# Substitutions in a nanobody directed at a Geodermatophilaceae thioredoxin

The site on this Geodermatophilaceae thioredoxin posed a mixed chemical problem. A binder had to cover a phenylalanine ring and a neighbouring aliphatic patch while accommodating acidic side chains, several arginines and exposed backbone groups. All structures and binding outcomes described here were computational predictions, not measurements.

Target sequence: MGGPTAVLEGLGVRPADADLTVVQFSSAFCGPCRATRARLQHLQATRPGLACVQVDAESHLDAVRALGVRRTPTLLYLDREGRLLGRSDGAPRPQELTALVDAHTGARS

Starting nanobody (VHH) sequence: QLQLVESGGGLVQAGGSMRLSCAASRNIINLVMGWHRQAPGKQRELVAKIFYTRTIYADSVKGRFTISRDNTKNTVYLQMNSLKVEDTAVYYCAARAEDSLELYWGQGTQVTVSS

A model of the two together, with the target as the first chain:
Amino acid sequence: MGGPTAVLEGLGVRPADADLTVVQFSSAFCGPCRATRARLQHLQATRPGLACVQVDAESHLDAVRALGVRRTPTLLYLDREGRLLGRSDGAPRPQELTALVDAHTGARS
Amino acid sequence: QLQLVESGGGLVQAGGSMRLSCAASRNIINLVMGWHRQAPGKQRELVAKIFYTRTIYADSVKGRFTISRDNTKNTVYLQMNSLKVEDTAVYYCAARAEDSLELYWGQGTQVTVSS
């Protein structure tokens, strides 16, 4: 049953519920994690096709290891079929994050 | 390179108290320090962590355990009060940089809580 999709489903990630699912791995005391989370919340307000899942990395170290997550924040980008479209190791630049979200959700209709 | 050595574990009766220590081989002031535990057959779980004066605890230990640090001795402590049988585990000291998930681990110290 292995593979990244199975690990993510074990964390409660349900990619079929959205056009784009962004899974953010965070840790305690991480300023860039808070900033990235806030930007995702802002994007969600106007992109109904965007889902965001916040994962506390230190509570899921086995999953973190299986997914190769070595720093926070780390963002994984999933399509509706659960395919990994890409990832950001560290906080993505705001313009890059916005462009990726818009490319996979379209502008608000 | 960071070495962590735990001490203070042992056998204690339920309701009792115990203090664990973790001595670090170098300065820890800018590190996130923490305690994790692993009971037999279970996954290692976070117990507590500290960064400067800020602390976070697992729900199962809030109000009973206190993490603290003495930066002059490069030492982190875990005060465990009102111990329960389910607190029985190997307790590991852990350290990481603020933005890293690459943890340095101690070898662990056994805590056994008997009824």
């Amino acid at each position: 049953m292995g593979g990244p999709t199975a690990v993510l489903e074990g964390l409660g990630v349900r990619p079929a519920d959205a056009d784009l699912t962004v899974v953010q791995f965070s840790s305690a005391f991480c300023g860039p994690c808070r900033a990235t989370r806030a930007r995702l919340q802002h994007l969600q307000a106007t992109r109904p096709g965007l889902a965001c899942v916040q994962v506390d990395a230190e509570s899921h170290l086995d999953a973190v290891r299986a997914l190769g997550v070595r720093r926070t924040p780390t963002l994984l980008y999933l399509d509706r079929e659960g395919r990994l479209l890409g990832r950001s190791d560290g906080a993505p630049r705001p313009q890059e994050l916005t462009a990726l979200v818009d490319a996979h959700t379209g502008a608000r209709s | 390179q960071l070495q962590l050595v735990e001490s203070g574990g042992g056998l204690v009766q339920a309701g009792g108290s115990m203090r664990l220590s973790c001595a670090a081989s170098r300065n820890i002031i800018n590190l996130v320090m923490g305690w994790h535990r692993q009971a037999p057959g279970k996954q290692r779980e976070l117990v507590a962590k500290i960064f400067y004066t800020r602390t976070i605890y697992a729900d199962s230990v809030k109000g009973r355990f206190t993490i603290s640090r003495d930066n002059t001795k490069n030492t982190v402590y875990l005060q465990m009060n009102s111990l329960k049988v389910e607190d029985t585990a190997v307790y590991y000291c852990a350290a990481r940089a603020e933005d890293s998930l690459e943890l340095y681990w101690g070898q662990g110290t056994q805590v056994t809580v008997s009824s």

Residues were numbered sequentially along each chain, without an antibody numbering scheme. In the starting model, the binder's CDR1 and CDR2 loops gathered around target Phe29, while CDR3 ran along target Arg70 to Thr72. Each variant was compared with the parent sequence, meaning the best design at that point.

(1) R54I replaced binder Arg54 in CDR2, which lay against target Phe29 and near the like charge of target Arg34. The predicted effect on this binder was a large drop in affinity. The variant could not be placed reliably on the target, so its contacts were unknown. A short, β-branched side chain may have covered the ring too poorly for any relief of charge repulsion to compensate.

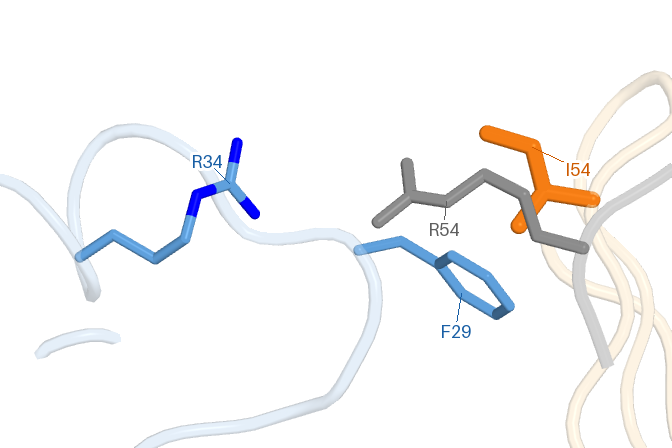
R54I beside target Phe29 and Arg34, with the old side chain in gray, the new one in orange and target residues in blue. Throughout, dashed lines are the polar contacts of just the one model drawn; the discussion ignores those that don't recur across predictions.

(2) R54F put an aromatic ring in place of the same arginine, next to target Phe29 and Arg34. As a result, predicted affinity decreased. Phe54 still met Phe29 and brought no positive charge near Arg34, which suggested that the arginine's reach or polar end offered something that a plain hydrocarbon ring did not.

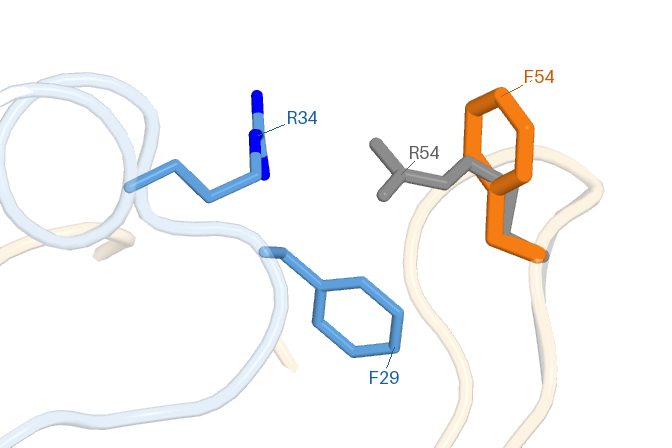
R54F with target Phe29 and Arg34.

(3) D99Y changed binder Asp99 in CDR3, which formed a salt bridge with target Arg71 and a backbone-to-backbone hydrogen bond with target Thr72. With this substitution, the target was predicted to find the nanobody a tighter partner. Tyr99 gave up the salt bridge, kept the backbone bond and settled against target Cys30 and Pro32. Covering that nonpolar surface was probably worth more than the ion pair. D99Y was carried forward.

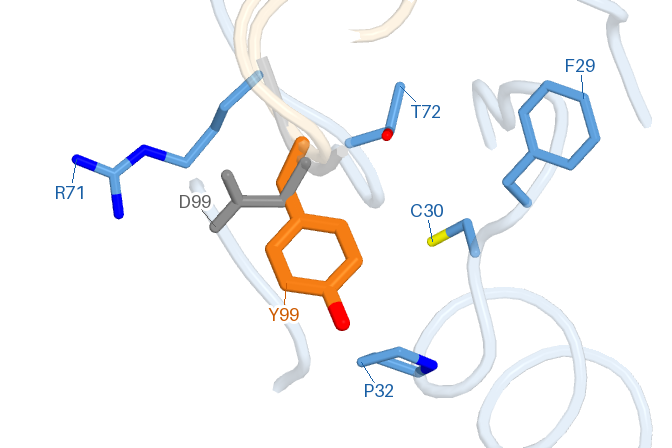
D99Y with target Phe29, Cys30, Pro32, Arg71 and Thr72.

(4) K49S shortened binder Lys49 in CDR2, which contacted target Ala28, Phe29 and Glu58 and formed a salt bridge with the glutamate. With K49S in place, modelled binding was stronger than for the parent sequence. Ser49 touched only Phe29, and binder framework residue Leu46 came into contact with Glu58. The lysine may have been costly to bury, particularly as binder Arg96 already paired with Glu58. K49S joined D99Y in the parent sequence.

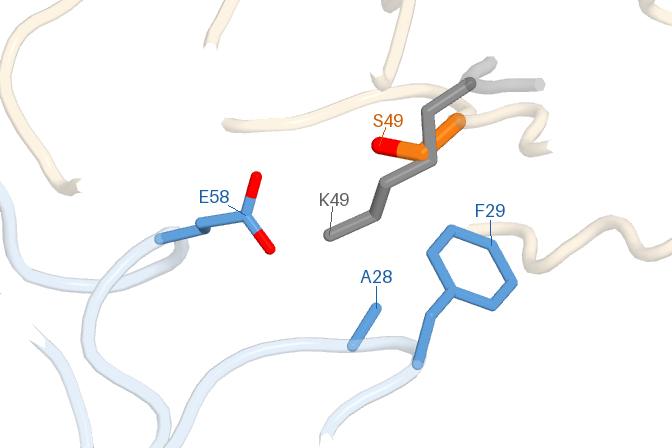
K49S with target Ala28, Phe29 and Glu58.

(5) L101I altered binder Leu101 in CDR3, which sat among target Ala57, Val64, Val69, Arg70, Arg71 and Thr72 and shared a backbone hydrogen bond with Arg70. The prediction marked this as a likely setback. Ile101 retained the bond and most neighbours but lost Arg71, and binder Leu46 parted from target Glu58. Because the two side chains are isomers, the pocket appeared sensitive to where the chain branched.

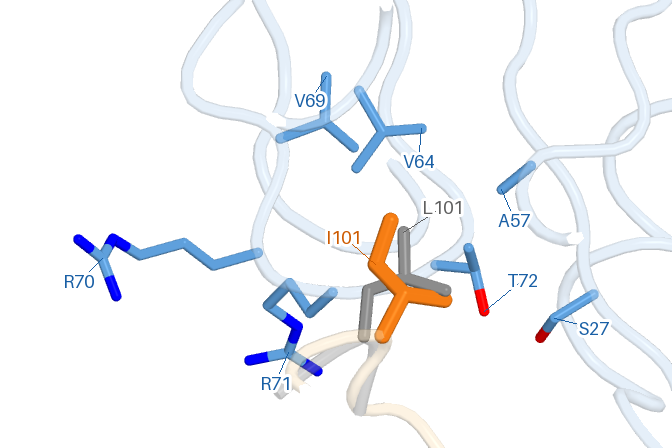
L101I with target Ser27, Ala57, Val64, Val69, Arg70, Arg71 and Thr72.

(6) S100P replaced binder Ser100, a CDR3 residue in only glancing contact with target Arg70 and Arg71. If tested, this variant was expected to come out far behind the parent sequence. No dependable model of the complex emerged. Proline restricts the backbone and removes an amide hydrogen, so it may have distorted the segment in which binder residues 99 and 101 bonded to the target's main chain.

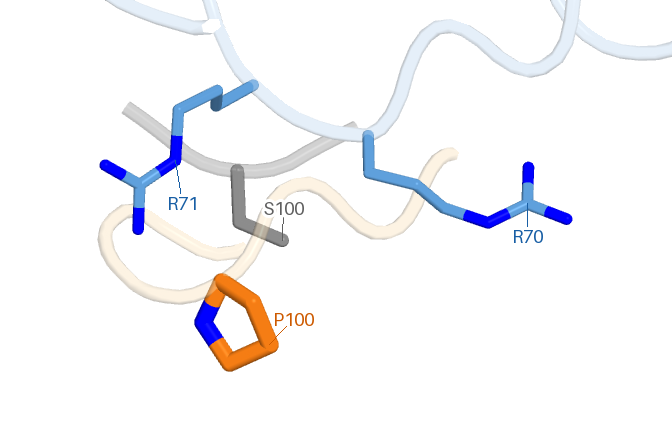
S100P with target Arg70 and Arg71.

(7) S100R introduced a long, basic side chain at the same serine, at the edge of target Arg70 and Arg71. In the prediction, it left affinity essentially unchanged. Arg100 lay close to both positive charges, binder Leu101 lost contact with Arg71, and binder Leu46 lost target Glu58. The contacts did not explain this tolerance, although solvent may have screened the charges. Ser100 was retained.

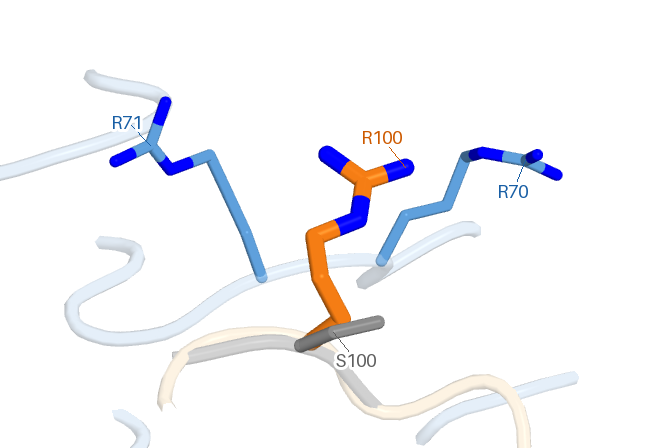
S100R with target Arg70 and Arg71.

(8) I56W enlarged binder Ile56 in CDR2, which rested on target Ala28 and Phe29. Computed affinity held after the substitution. Trp56 contacted Phe29 but no longer Ala28, so the extra bulk apparently added no useful burial overall. The parent sequence kept its isoleucine.

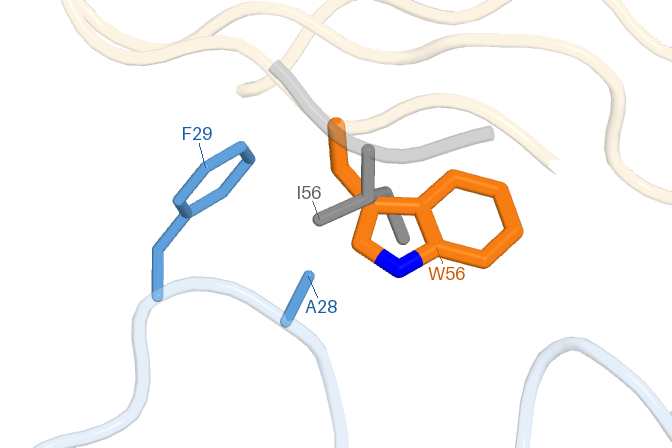
I56W with target Ala28 and Phe29.

(9) I50L exchanged binder Ile50 in CDR2, which only grazed target Phe29, for its isomer. The target was predicted to find this nanobody much the same partner. Leu50 was equally peripheral, suggesting that neither side chain contributed much directly, and the substitution was not kept.

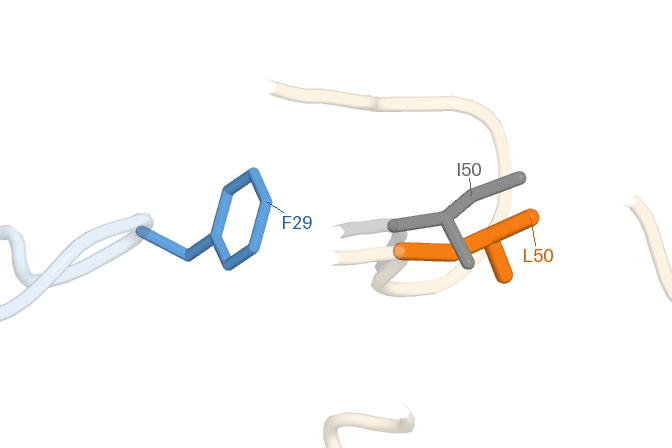
I50L with target Phe29.

(10) E98V removed the charge of binder Glu98 in CDR3, which made marginal contact with target Ser27, Ala28 and Phe29. With E98V in place, predicted binding was about the same as for the parent sequence. Val98 made fuller contact with Phe29, but this small hydrophobic addition seemed to bring no net benefit. Glu98 remained.

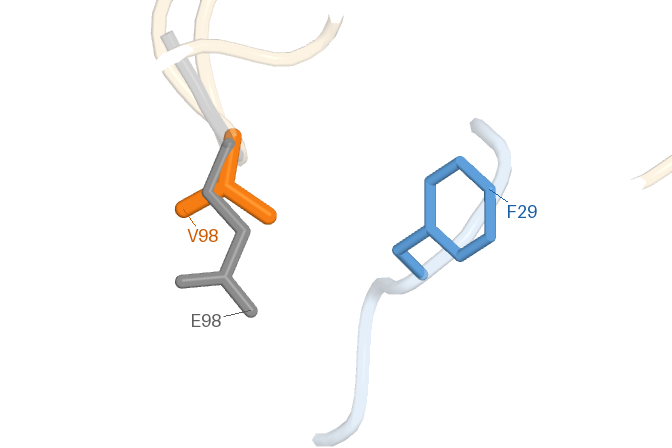
E98V with target Phe29.

(11) E98Y placed an aromatic side chain at the same glutamate, on the fringe of target Ser27, Ala28 and Phe29. It was computed to be a large setback. Tyr98 only skimmed target Ser27, Phe29, Pro32 and Thr72, while binder Tyr99 lost target Cys30 and Pro32, and binder Leu46 lost target Glu58. Unlike the compact valine, the ring probably displaced its neighbour without replacing that neighbour's contacts.

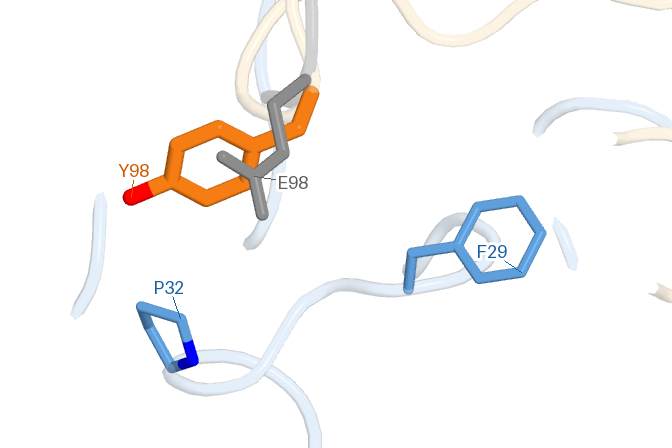
E98Y with target Phe29 and Pro32.

(12) R96Q neutralised binder Arg96 in CDR3, which hydrogen-bonded to the backbone of target Ala28 and formed a salt bridge with target Glu58. In a test, the variant was expected to fall far behind the parent sequence. Gln96 made a hydrogen bond to Glu58 but none to Ala28, and binder Leu46 no longer met Glu58. The length and charge of arginine were probably needed to link these parts of the site.

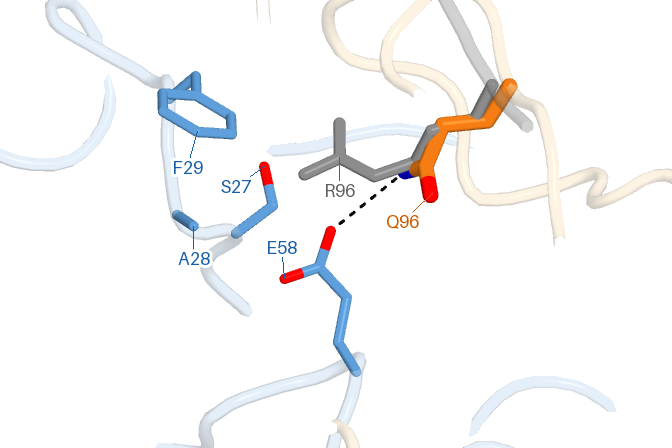
R96Q with target Ser27, Ala28, Phe29 and Glu58.

(13) S49N revisited binder position 49, where serine contacted target Phe29. The substitution kept predicted affinity about where it was. Asn49 preserved that contact and added a hydrogen bond to target Glu58, against which binder Arg96 now also rested. The cost of stripping water from the polar groups may have cancelled these gains. Ser49 stayed in the parent sequence.

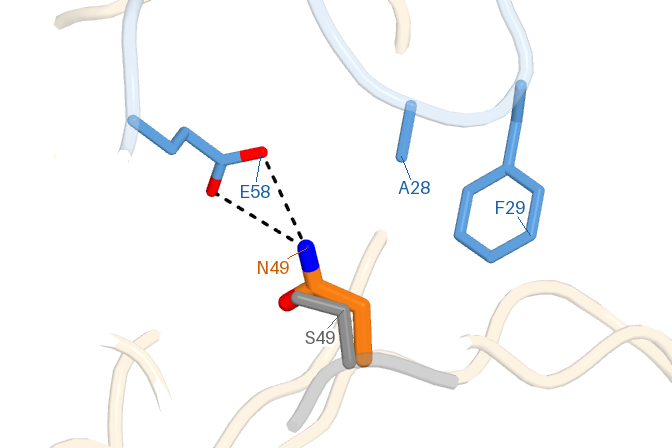
S49N with target Ala28, Phe29 and Glu58.

(14) E102W replaced binder Glu102 in CDR3, which lay along target Arg70 and formed a salt bridge with it. As a result, modelled affinity decreased. Trp102 scarcely reached Arg70. Tryptophan can stack against arginine, but here it apparently supplied nothing to replace the lost charge pairing.

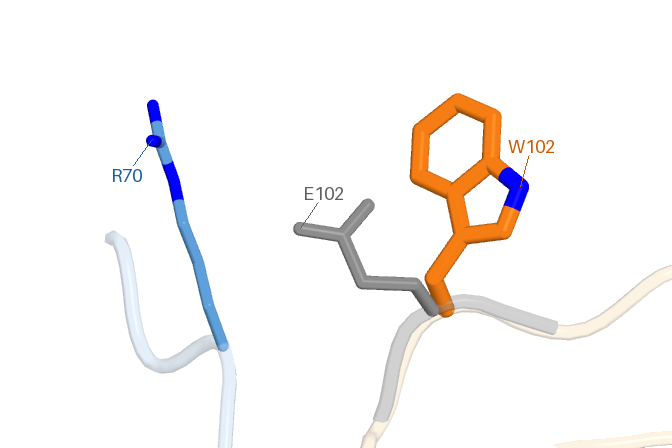
E102W with target Arg70.

(15) R54W returned to binder Arg54, still against target Phe29 and near target Arg34. The target was expected to find this variant an essentially unchanged partner, and Arg54 was retained. Trp54 maintained contact with Phe29, while binder Leu46 lost target Glu58. Tryptophan may have matched arginine's reach better than isoleucine or phenylalanine did, although those variants had been made from an earlier parent sequence.

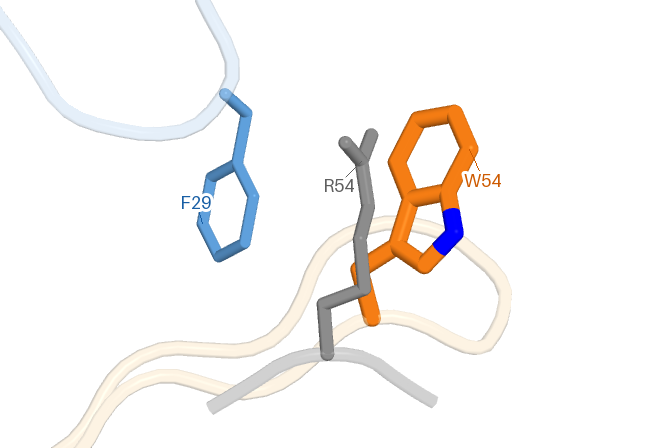
R54W with target Phe29.

(16) T55V swapped a hydroxyl for a methyl group at binder Thr55 in CDR2, which brushed target Phe29. The prediction indicated a likely wash. Val55 stayed at the margin of the ring, where the change in polarity presumably mattered little, and it was not adopted.

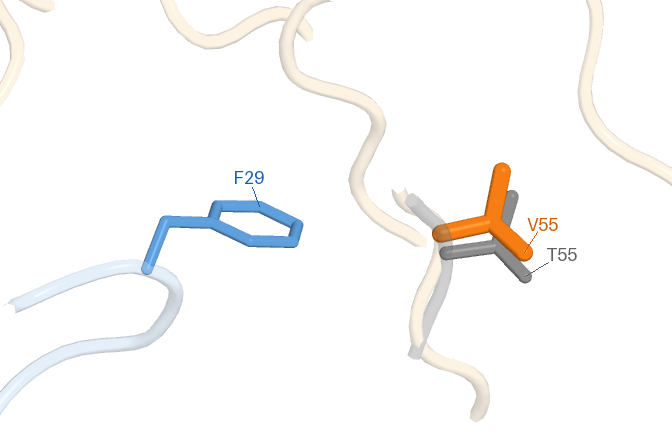
T55V with target Phe29.

(17) Y99H put a smaller ring at binder Tyr99, which covered target Cys30 and Pro32 and bonded through its backbone to target Thr72. If tested, it was expected to come out level with the parent sequence. His99 preserved all these interactions, suggesting that a flat ring mattered more than the tyrosine hydroxyl. Tyr99 was kept.

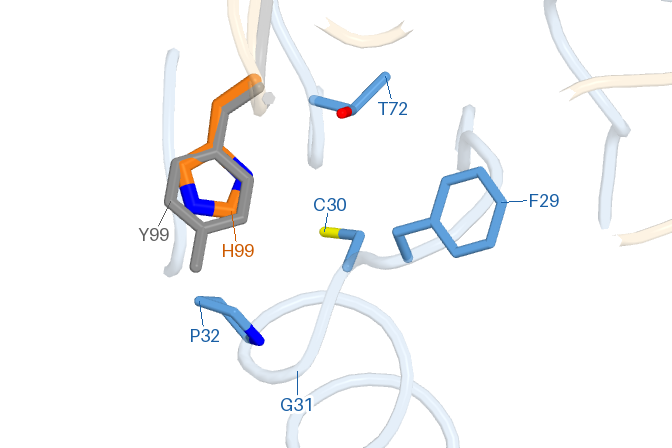
Y99H with target Phe29, Cys30, Gly31, Pro32 and Thr72.

The best design overall carried D99Y and K49S. It was predicted to bind far better than the starting nanobody, and its interface was modelled with confidence.

Final sequence: QLQLVESGGGLVQAGGSMRLSCAASRNIINLVMGWHRQAPGKQRELVASIFYTRTIYADSVKGRFTISRDNTKNTVYLQMNSLKVEDTAVYYCAARAEYSLELYWGQGTQVTVSS

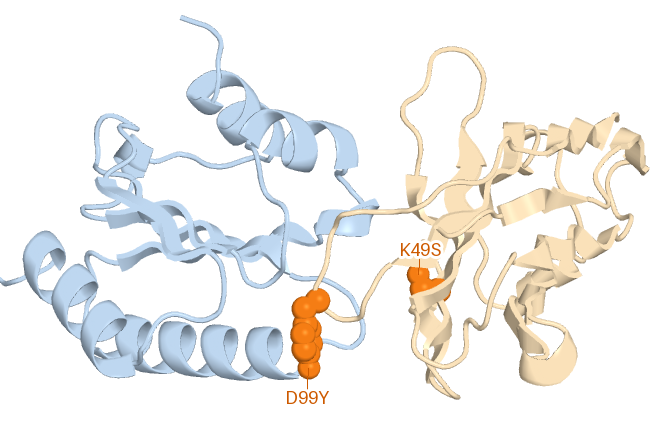
The final complex, with the target in pale blue, the binder in pale orange and the side chains changed by K49S and D99Y as orange spheres.

The predictions favored a binder whose CDR3 followed the target backbone, with residues 99 and 101 hydrogen-bonded to target Thr72 and Arg70. They favored a ring at binder position 99, either tyrosine or histidine, over target Cys30 and Pro32, and leucine at 101 in the pocket lined by target Ala57, Val64 and Val69. Salt bridges differed in value. Binder Arg96 with target Glu58 and binder Glu102 with target Arg70 appeared worth preserving, whereas Asp99 and Lys49 were better replaced, the latter by a small, neutral serine or asparagine.

Target Phe29 was surrounded by binder Val32, Ser49, Phe51, Arg54 and Ile56, with a far-reaching arginine or tryptophan preferred at 54. Binder framework residues Leu46 and Trp105 extended the interface to target Glu58 and Leu61, although the Leu46 contact was sometimes lost without predicted cost. The substitutions tried at binder positions 50, 55 and 56 made little difference. The predictions favored avoiding isoleucine or phenylalanine at 54, glutamine at 96, a bulky ring at 98, proline at 100, β-branching at 101 and tryptophan in place of the acid at 102.